Side-chain replacements in a minibinder against replication factor A protein 3

A phenylalanine one residue from the C terminus marks the binding site on replication factor A protein 3 from Mucoromycotina. It belongs to a largely hydrophobic helical surface bordered by charged and polar residues. All structures and changes in binding described here come from computation, and none has been confirmed by measurement.

The target sequence, possibly a single domain of the protein, is: MEKPTPRINSGLRQKYIDKTVRLTGKVVSFTGESALVESSDGGQIIIKTNRDTTWGTSYVELIGRVEKDFTFTEFSSINLGENIDLKLVDKVVEYGQKYPDLFE

The starting 84-residue minibinder is: MSKKEEEFLEELTAFLMKVFKENGIKVKEKRLKRVINVGAKLLGDEPLAFIMFVLLTHGLEKPSKKVLKEVKKYAKKYEKILKQ

In silico complex, binder last:
Amino acid sequence: MEKPTPRINSGLRQKYIDKTVRLTGKVVSFTGESALVESSDGGQIIIKTNRDTTWGTSYVELIGRVEKDFTFTEFSSINLGENIDLKLVDKVVEYGQKYPDLFE
Amino acid sequence: MSKKEEEFLEELTAFLMKVFKENGIKVKEKRLKRVINVGAKLLGDEPLAFIMFVLLTHGLEKPSKKVLKEVKKYAKKYEKILKQ
């Protein structure tokens, strides 16, 4: 049975080591091979970017794997634009943990 | 975002304003639109989860059976719009 990809923030990385997850955040910096993204709980995460990644907006949603060193390997991304309330994003993460059958 | 999607989100906004009023939940329309915008961007491919997220963020955890029936209708309509 295929399960939806869970949505996490920086604080949930321990729970999802070696798992494929969704991560929404604000791009802090980008150097082509890596990036720093502020997740919805305010924690900053080092992203190992996909070779073809180009982020055209300040806010992105990433699908990728949480590594044992708490970095995040990106598989794909979606541009979310400039008008994202990260506190509301963190509510999506919270409700995904509280109501997994509805949001996962 | 397409014109049909914009029209749908306005219809959804009006419906949810009515639902919140009927449930004694005081909501400003601008704030509701902000929550709907975030929900559409993050949960739009899961329309039922999207609308339930909007209800939950405003404290409506146990909507009536009538409200749930309407929410499911809006979710199906959004799903059809997204398939275009």
């Amino acid at each position: 049975m295929e399960k939806p990809t869970p949505r996490i923030n920086s604080g949930l990385r321990q729970k999802y080591i070696d798992k494929t997850v969704r991560l929404t955040g604000k791009v802090v910096s980008f150097t082509g091979e890596s990036a720093l993204v502020e997740s919805s709980d305010g924690g900053q995460i080092i992203i190992k970017t996909n070779r073809d990644t180009t982020w055209g907006t300040s806010y992105v949603e990433l699908i990728g794997r949480v590594e044992k060193d708490f970095t995040f390997t990106e598989f794909s991304s979606i541009n979310l634009g400039e008008n994202i309330d990260l506190k509301l994003v963190d509510k999506v993460v919270e409700y995904g943990q509280k109501y997994p059958d509805l949001f996962e | 975002m397409s014109k049909k999607e914009e029209e749908f989100l306005e219809e959804l906004t009006a419906f949810l304003m009515k639902v919140f009023k009927e449930n004694g939940i005081k909501v400003k329309e601008k704030r509701l639109k902000r929550v709907i915008n975030v929900g559409a961007k993050l949960l739009g491919d899961e329309p039922l989860a999207f609308i339930m997220f909007v209800l939950l963020t405003h404290g409506l955890e146990k909507p009536s059976k009538k409200v749930l029936k309407e929410v499911k209708k809006y979710a199906k309509k959004y799903e059809k719009i997204l398939k275009q």

The binder meets this surface, including target Phe103, chiefly through helices 2 and 3 and the loop between them. Every replacement is made in the binder. Each mutant derives from, and is compared with, the best design so far, called the reference.

1. In p.Lys41Phe + p.Ala49Leu, the original lysine of helix 2 hydrogen-bonds to the backbone of target Leu80, and the alanine of helix 3 rests against target Phe103. Placed in the reference, the pair shifts predicted binding very unfavorably. No reliable bound arrangement emerges. Losing a hydrogen-bond donor or crowding Phe103 could be responsible, but the effects cannot be separated.

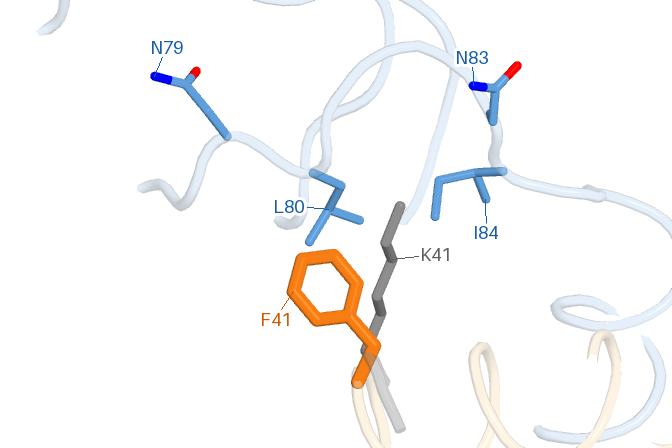
Binder p.Lys41Phe near target Leu80, Asn83 and Ile84, with the old side chain in gray, the new one in orange and target residues in blue. Here and below, any dashes link polar atoms that lie close in one sampled model; the description keeps to bonds found in a majority of the models.

2. Mutant p.Lys41Thr + p.Leu43Trp alters the same lysine and a helix 2 leucine lying against target Val92 and Phe103. Together they weaken predicted affinity. Thr41 only grazes target Leu80 and Ile84, while Trp43 keeps the leucine's partners. Binder Leu42 gains target Val92, but binder Phe53 loses Phe103, and the salt bridge from binder Glu46 to target Arg7 disappears. The bulky indole may disturb neighboring packing, although its effect is not isolated.

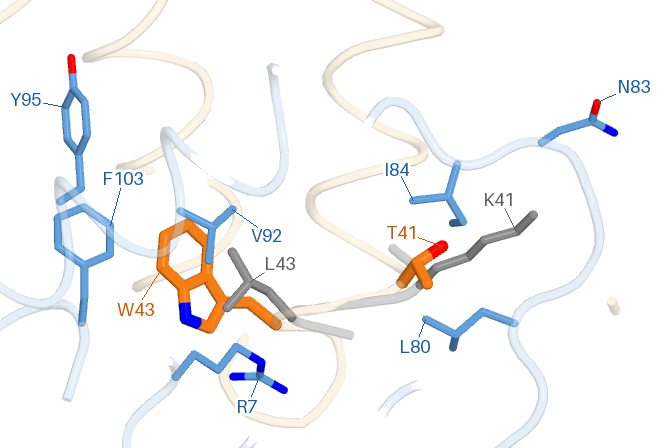
Binder p.Lys41Thr + p.Leu43Trp with target Leu80, Ile84, Val92 and Phe103.

3. Replacement p.Leu56Met concerns a helix 3 leucine that contacts target Tyr95, Tyr99 and Phe103 and hydrogen-bonds through its backbone to Tyr95. The mutant is predicted to associate more readily and becomes the reference. Methionine preserves these interactions; binder Leu42 gains target Val92 and binder Leu48 gains target Leu102, although the Glu46 salt bridge is lost. A flexible, unbranched side chain plausibly fits the aromatic cluster better and lets nearby residues settle.

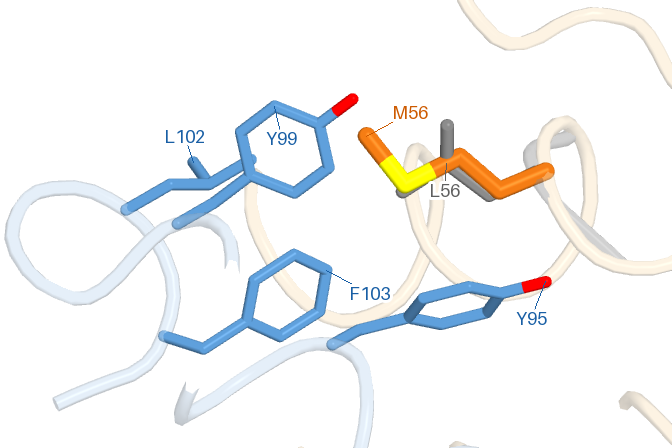
Binder p.Leu56Met among target Tyr95, Tyr99, Leu102 and Phe103.

4. Mutant p.Val38Ala + p.Asp45Ser + p.Glu61Arg changes a helix 2 valine packed against target Leu88 and Val89, a loop aspartate skimming target Arg22, and a loop glutamate that pairs with target Lys98 and hydrogen-bonds to Tyr99. It underperforms the reference by a wide predicted margin. Its placement is uncertain. Reduced hydrophobic bulk and a positive charge facing Lys98 are both plausible liabilities.

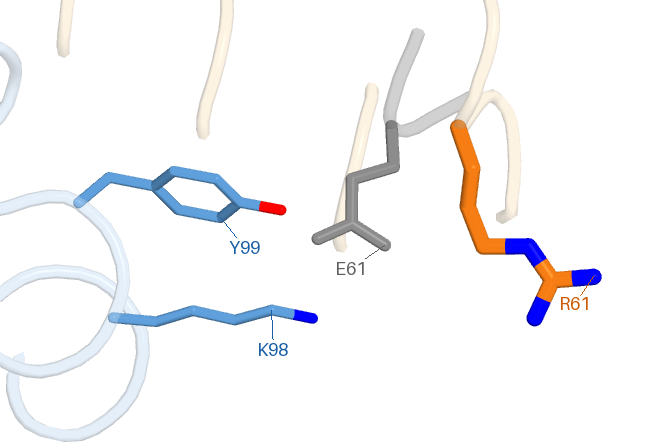
Binder p.Glu61Arg, overlaid on the earlier pose, beside target Lys98 and Tyr99.

5. With p.Lys41Arg, the residue replaced is again the lysine bonded to the backbone of target Leu80. The result is modelled as a much looser binder. Arginine keeps that hydrogen bond and binder Glu46 recovers its salt bridge to target Arg7, while binder Leu42 loses target Val92. These modest changes do not explain so large a decline.

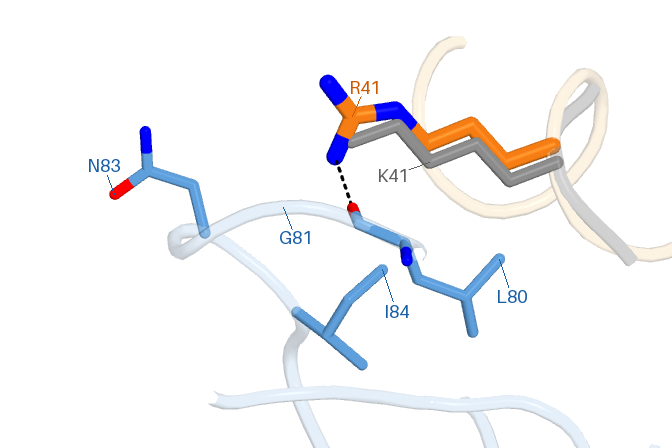
Binder p.Lys41Arg beside target Leu80, Gly81, Asn83 and Ile84.

6. Replacement p.Asp45Ile removes the loop aspartate that lightly touches target Arg22. Predicted binding is greatly diminished, and no dependable pose is found. Aspartate may provide useful charge near the target's arginines or support the loop's turn; a branched hydrophobic residue is poorly suited to either role.

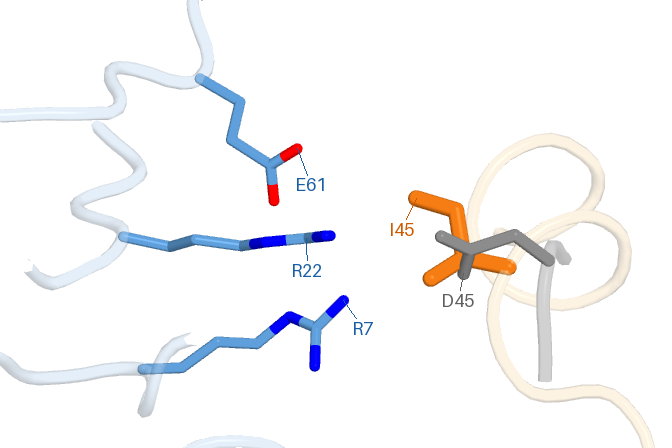
Binder p.Asp45Ile, overlaid on the earlier pose, near target Arg7, Arg22 and Glu61.

7. In p.Glu46Lys + p.Thr57Ala + p.Leu82Lys, the loop glutamate only brushes target Arg7, Leu102 and Phe103, the helix 3 threonine packs against target Tyr95, and the helix 4 leucine has no persistent target contact. The combination shifts predicted binding very favorably and becomes the reference. Lys46 lies along target Phe103 and Glu104 and hydrogen-bonds to the Glu104 backbone. Ala57 makes only glancing contact, and Lys82 stays away from the interface. A lysine should complement the acidic C terminus, but no replacement can be credited individually.

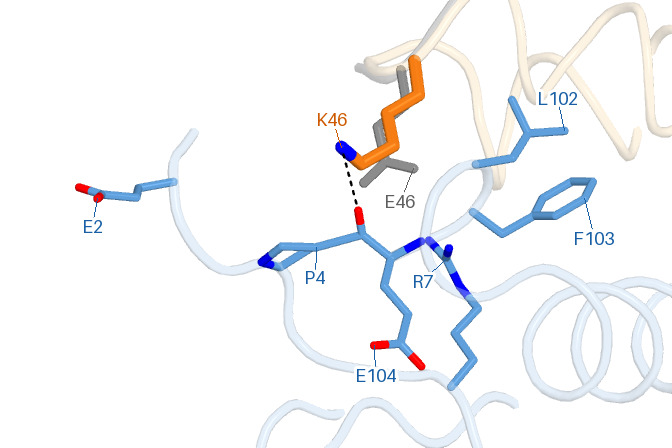
Binder p.Glu46Lys near target Arg7, Leu102, Phe103 and Glu104.

8. Mutant p.Arg34Met + p.Lys46Leu + p.Leu48His replaces a helix 2 arginine grazing target Asp85 and Leu88, the lysine bonded to target Glu104, and a helix 3 leucine resting on target Leu102. The changes lower computed affinity. Met34 remains peripheral, Leu46 merely brushes Phe103, and His48 has little contact with Leu102. Binder Lys41 also loses target Ile84, and binder Glu61 loses target Lys98 and Tyr99. A weaker hold on the C-terminal segment is a likely contributor.

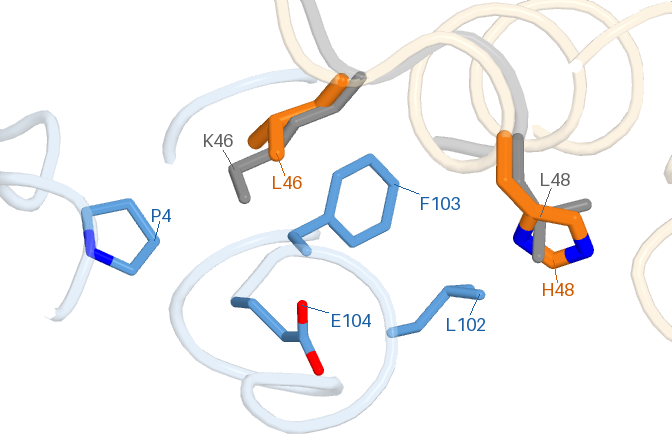
Binder p.Lys46Leu + p.Leu48His with target Leu102, Phe103 and Glu104.

9. In p.Arg34Asn + p.Ala49Lys + p.Ala57Phe, the arginine sits loosely by target Asp85 and Leu88, Ala49 packs against target Leu102 and Phe103, and Ala57 skims target Lys91 and Tyr95. This mutant is expected to associate less readily than the reference. Asn34 hydrogen-bonds to Asp85, Phe57 reaches Leu88 and Lys91, and Lys49 bonds to the backbone of target Glu104. Despite further packing gains, binder Lys46 loses Glu104, and both Leu43 and position 49 lose Phe103. The new interactions may therefore displace more useful ones.

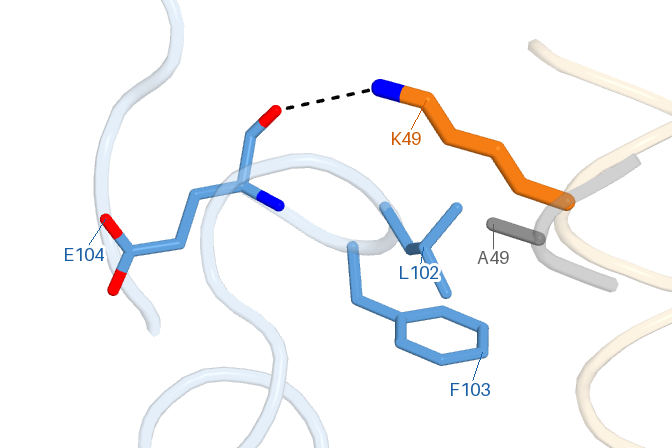
Binder p.Ala49Lys against target Leu102, Phe103 and Glu104.

10. Mutant p.Ala49Phe + p.Phe53Thr + p.Ala57Val changes the same two alanines and the helix 3 phenylalanine between them, which contacts target Lys91, Val92, Tyr95 and Phe103. In the prediction it falls far short of the reference. No credible pose results. Threonine probably cannot fill the space of the central ring, and extra bulk on either side may not compensate.

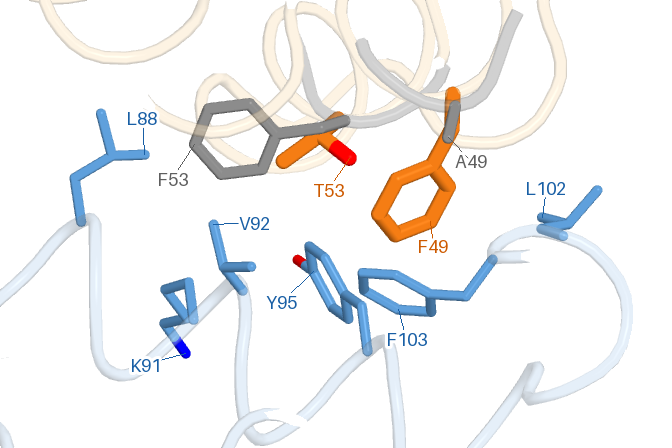
Binder p.Ala49Phe + p.Phe53Thr with target Lys91, Val92, Tyr95, Leu102 and Phe103.

11. The pair p.Leu42Asp + p.Leu48Lys puts charges in place of two leucines. Leu42, in helix 2, packs against target Val89 and Val92 and bonds through its backbone to target Arg7; Leu48 covers target Leu102. The product is predicted to be a far looser binder. It adopts a different pose, in which Asp42 pairs with target Lys91 and interacts with Tyr95, while Lys48 has no lasting partner. The cost of burying charge probably disfavors the original arrangement.

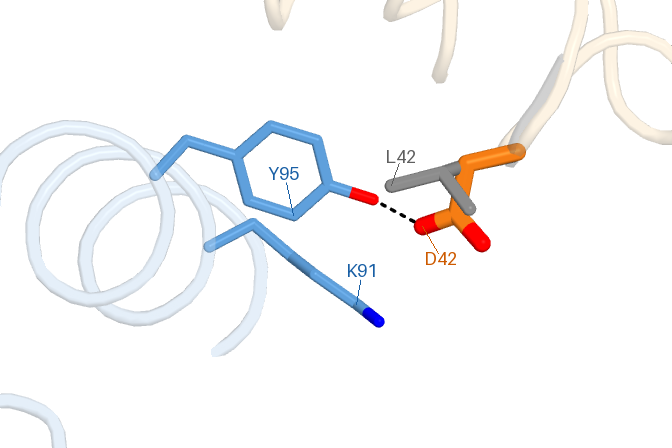
Binder p.Leu42Asp near target Lys91 and Tyr95, with the reference overlaid on the mutant's pose.

12. Mutant p.Arg34Asn + p.Lys46Asn + p.Ala49Lys alters the arginine near target Asp85, the lysine bonded to target Glu104, and the alanine against target Leu102 and Phe103. Computed binding is sharply diminished. Asn34 and Lys49 form the hydrogen bonds seen in mutant 9, but Asn46 makes no steady contact. Binder Leu48 and Met52 both lose Leu102, and binder Glu61 loses target Lys98. Lysine at 49 thus seems a poor substitute for lysine at 46.

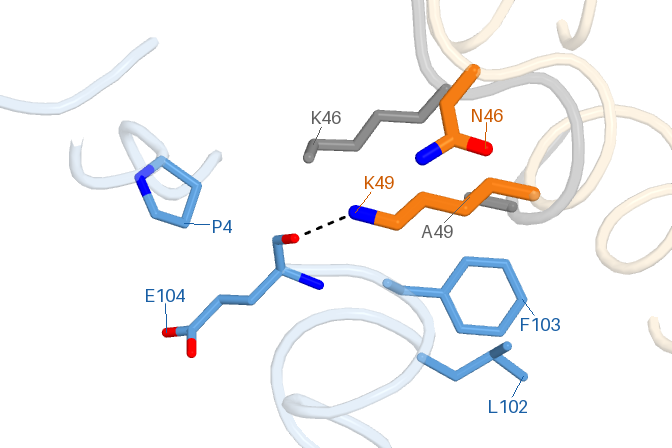
Binder p.Lys46Asn + p.Ala49Lys near target Pro4, Leu102, Phe103 and Glu104.

13. In p.Ala49Leu + p.Phe53Met, both original residues touch target Phe103, and the phenylalanine also spans target Lys91, Val92 and Tyr95. Introduced into the reference, they shift predicted binding strongly for the worse. The binder cannot be placed reliably. Hydrophobicity alone appears insufficient here, although, as in mutant 10, removal of the ring is confounded with enlargement of position 49.

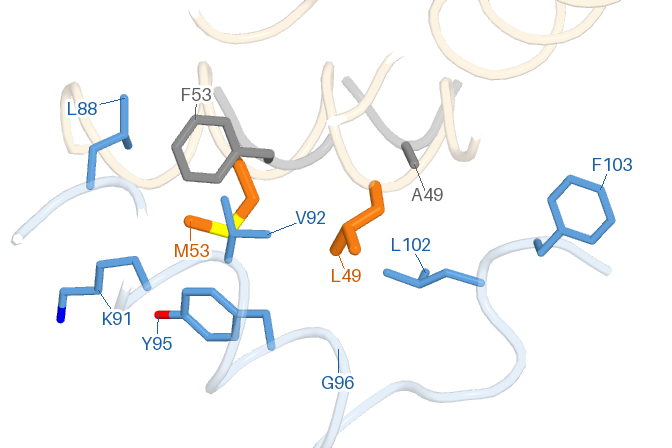
Binder p.Ala49Leu + p.Phe53Met with target Val92, Tyr95, Leu102 and Phe103.

14. Mutant p.Lys46Trp + p.Ala49Arg + p.Ala57Val replaces the lysine along target Phe103 and Glu104, the alanine against target Leu102 and Phe103, and the alanine near target Tyr95. Predicted affinity weakens greatly. Trp46 contacts target Pro4 instead, Arg49 adds Pro4 and hydrogen bonds to the Leu102 and Glu104 backbones, and Val57 meets Tyr95. Binder Leu48 loses Leu102, and binder Glu61 loses target Lys98 and Tyr99. Large residues at 46 and 49 may disturb the fit despite their new contacts.

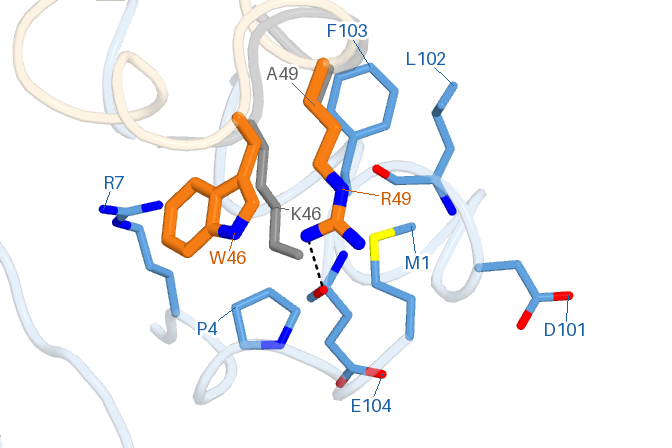
Binder p.Lys46Trp + p.Ala49Arg near target Pro4, Leu102, Phe103 and Glu104.

15. Replacement p.Leu42His changes only the leucine that lies against target Val89 and Val92 and bonds through its backbone to Arg7. The mutant is modelled to associate far less readily. The pose changes, with His42 against target Tyr95 and hydrogen-bonded to Tyr99. Together with mutant 11, this suggests that the valine patch needs a nonpolar partner to hold the binder in register.

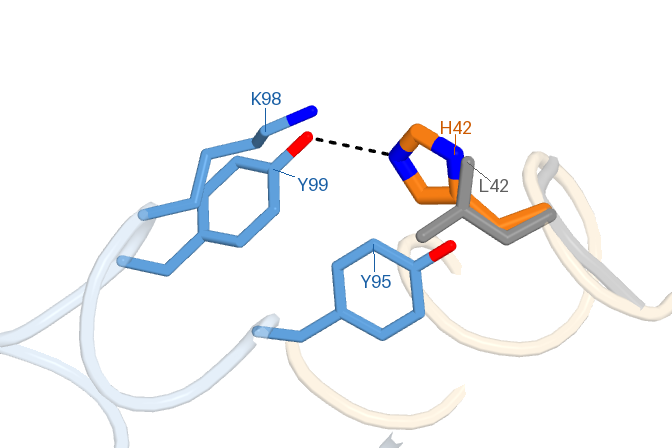
Binder p.Leu42His near target Tyr95, Lys98 and Tyr99, with the reference overlaid on the mutant's pose.

16. Mutant p.Val35Ala + p.Lys41Thr shortens two helix 2 residues: the valine contacts target Leu88, and the lysine bonds to the backbone of target Leu80 and packs against Ile84. It is predicted to outperform the reference and replaces it. Ala35 retains Leu88, and Thr41 packs against Leu80 and Ile84. Binder Asn37 bonds to the backbone of target Asn83, while binder Val38 and Phe53 gain target Val89 and Leu88, respectively. Binder Lys46 loses its packing on target Glu104, and binder Glu61 loses target Lys98 and Tyr99. Smaller side chains may let helix 2 sit closer, although threonine also appeared in the less favorable mutant 2, so its benefit may depend on context.

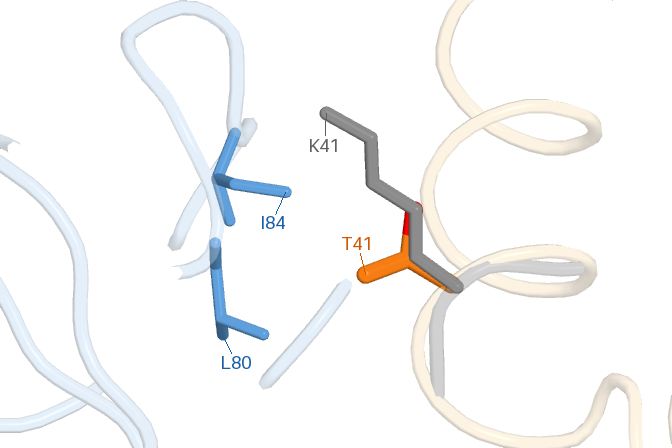
Binder p.Lys41Thr against target Leu80 and Ile84.

The best design overall is mutant 16, which carries p.Val35Ala + p.Lys41Thr + p.Glu46Lys + p.Leu56Met + p.Thr57Ala + p.Leu82Lys. Its interface is modelled with confidence, and it is predicted to bind far better than the starting design.

Its sequence is: MSKKEEEFLEELTAFLMKVFKENGIKVKEKRLKRAINVGATLLGDKPLAFIMFVLMAHGLEKPSKKVLKEVKKYAKKYEKIKKQ

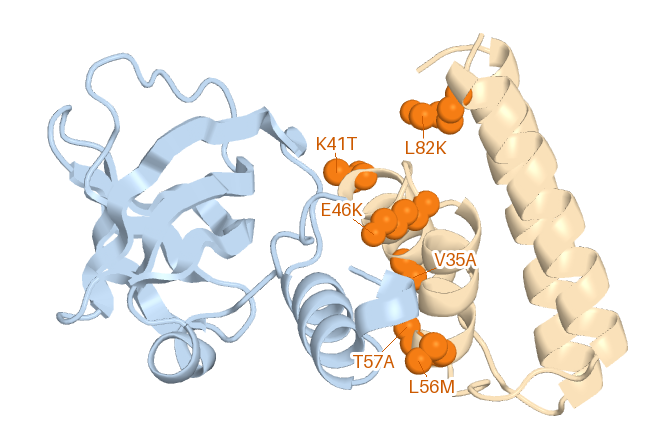
The final complex, with the target in pale blue, the binder in pale orange and side chains that differ from the start as orange spheres.

The predictions favor a hydrophobic center covering target Leu88, Val89, Val92, Tyr95, Leu102 and Phe103. On the binder, this means aliphatic residues at 38, 42, 43, 48 and 52, phenylalanine at 53, flexible methionine at 56 and a small residue at 49. Around that center they favor lysine at 46 for the target's C terminus, retention of Asp45, and compact residues at 35, 41 and 57. Single replacements support the choices at 42, 45 and 56; the rest depend on combined changes or modelled contacts. The predictions disfavor polar residues at 42, isoleucine at 45 and arginine at 41, as well as every tested combination that enlarges 49 or removes the ring at 53. Extra hydrogen bonds or salt bridges are not expected to help when they come at the expense of hydrophobic packing.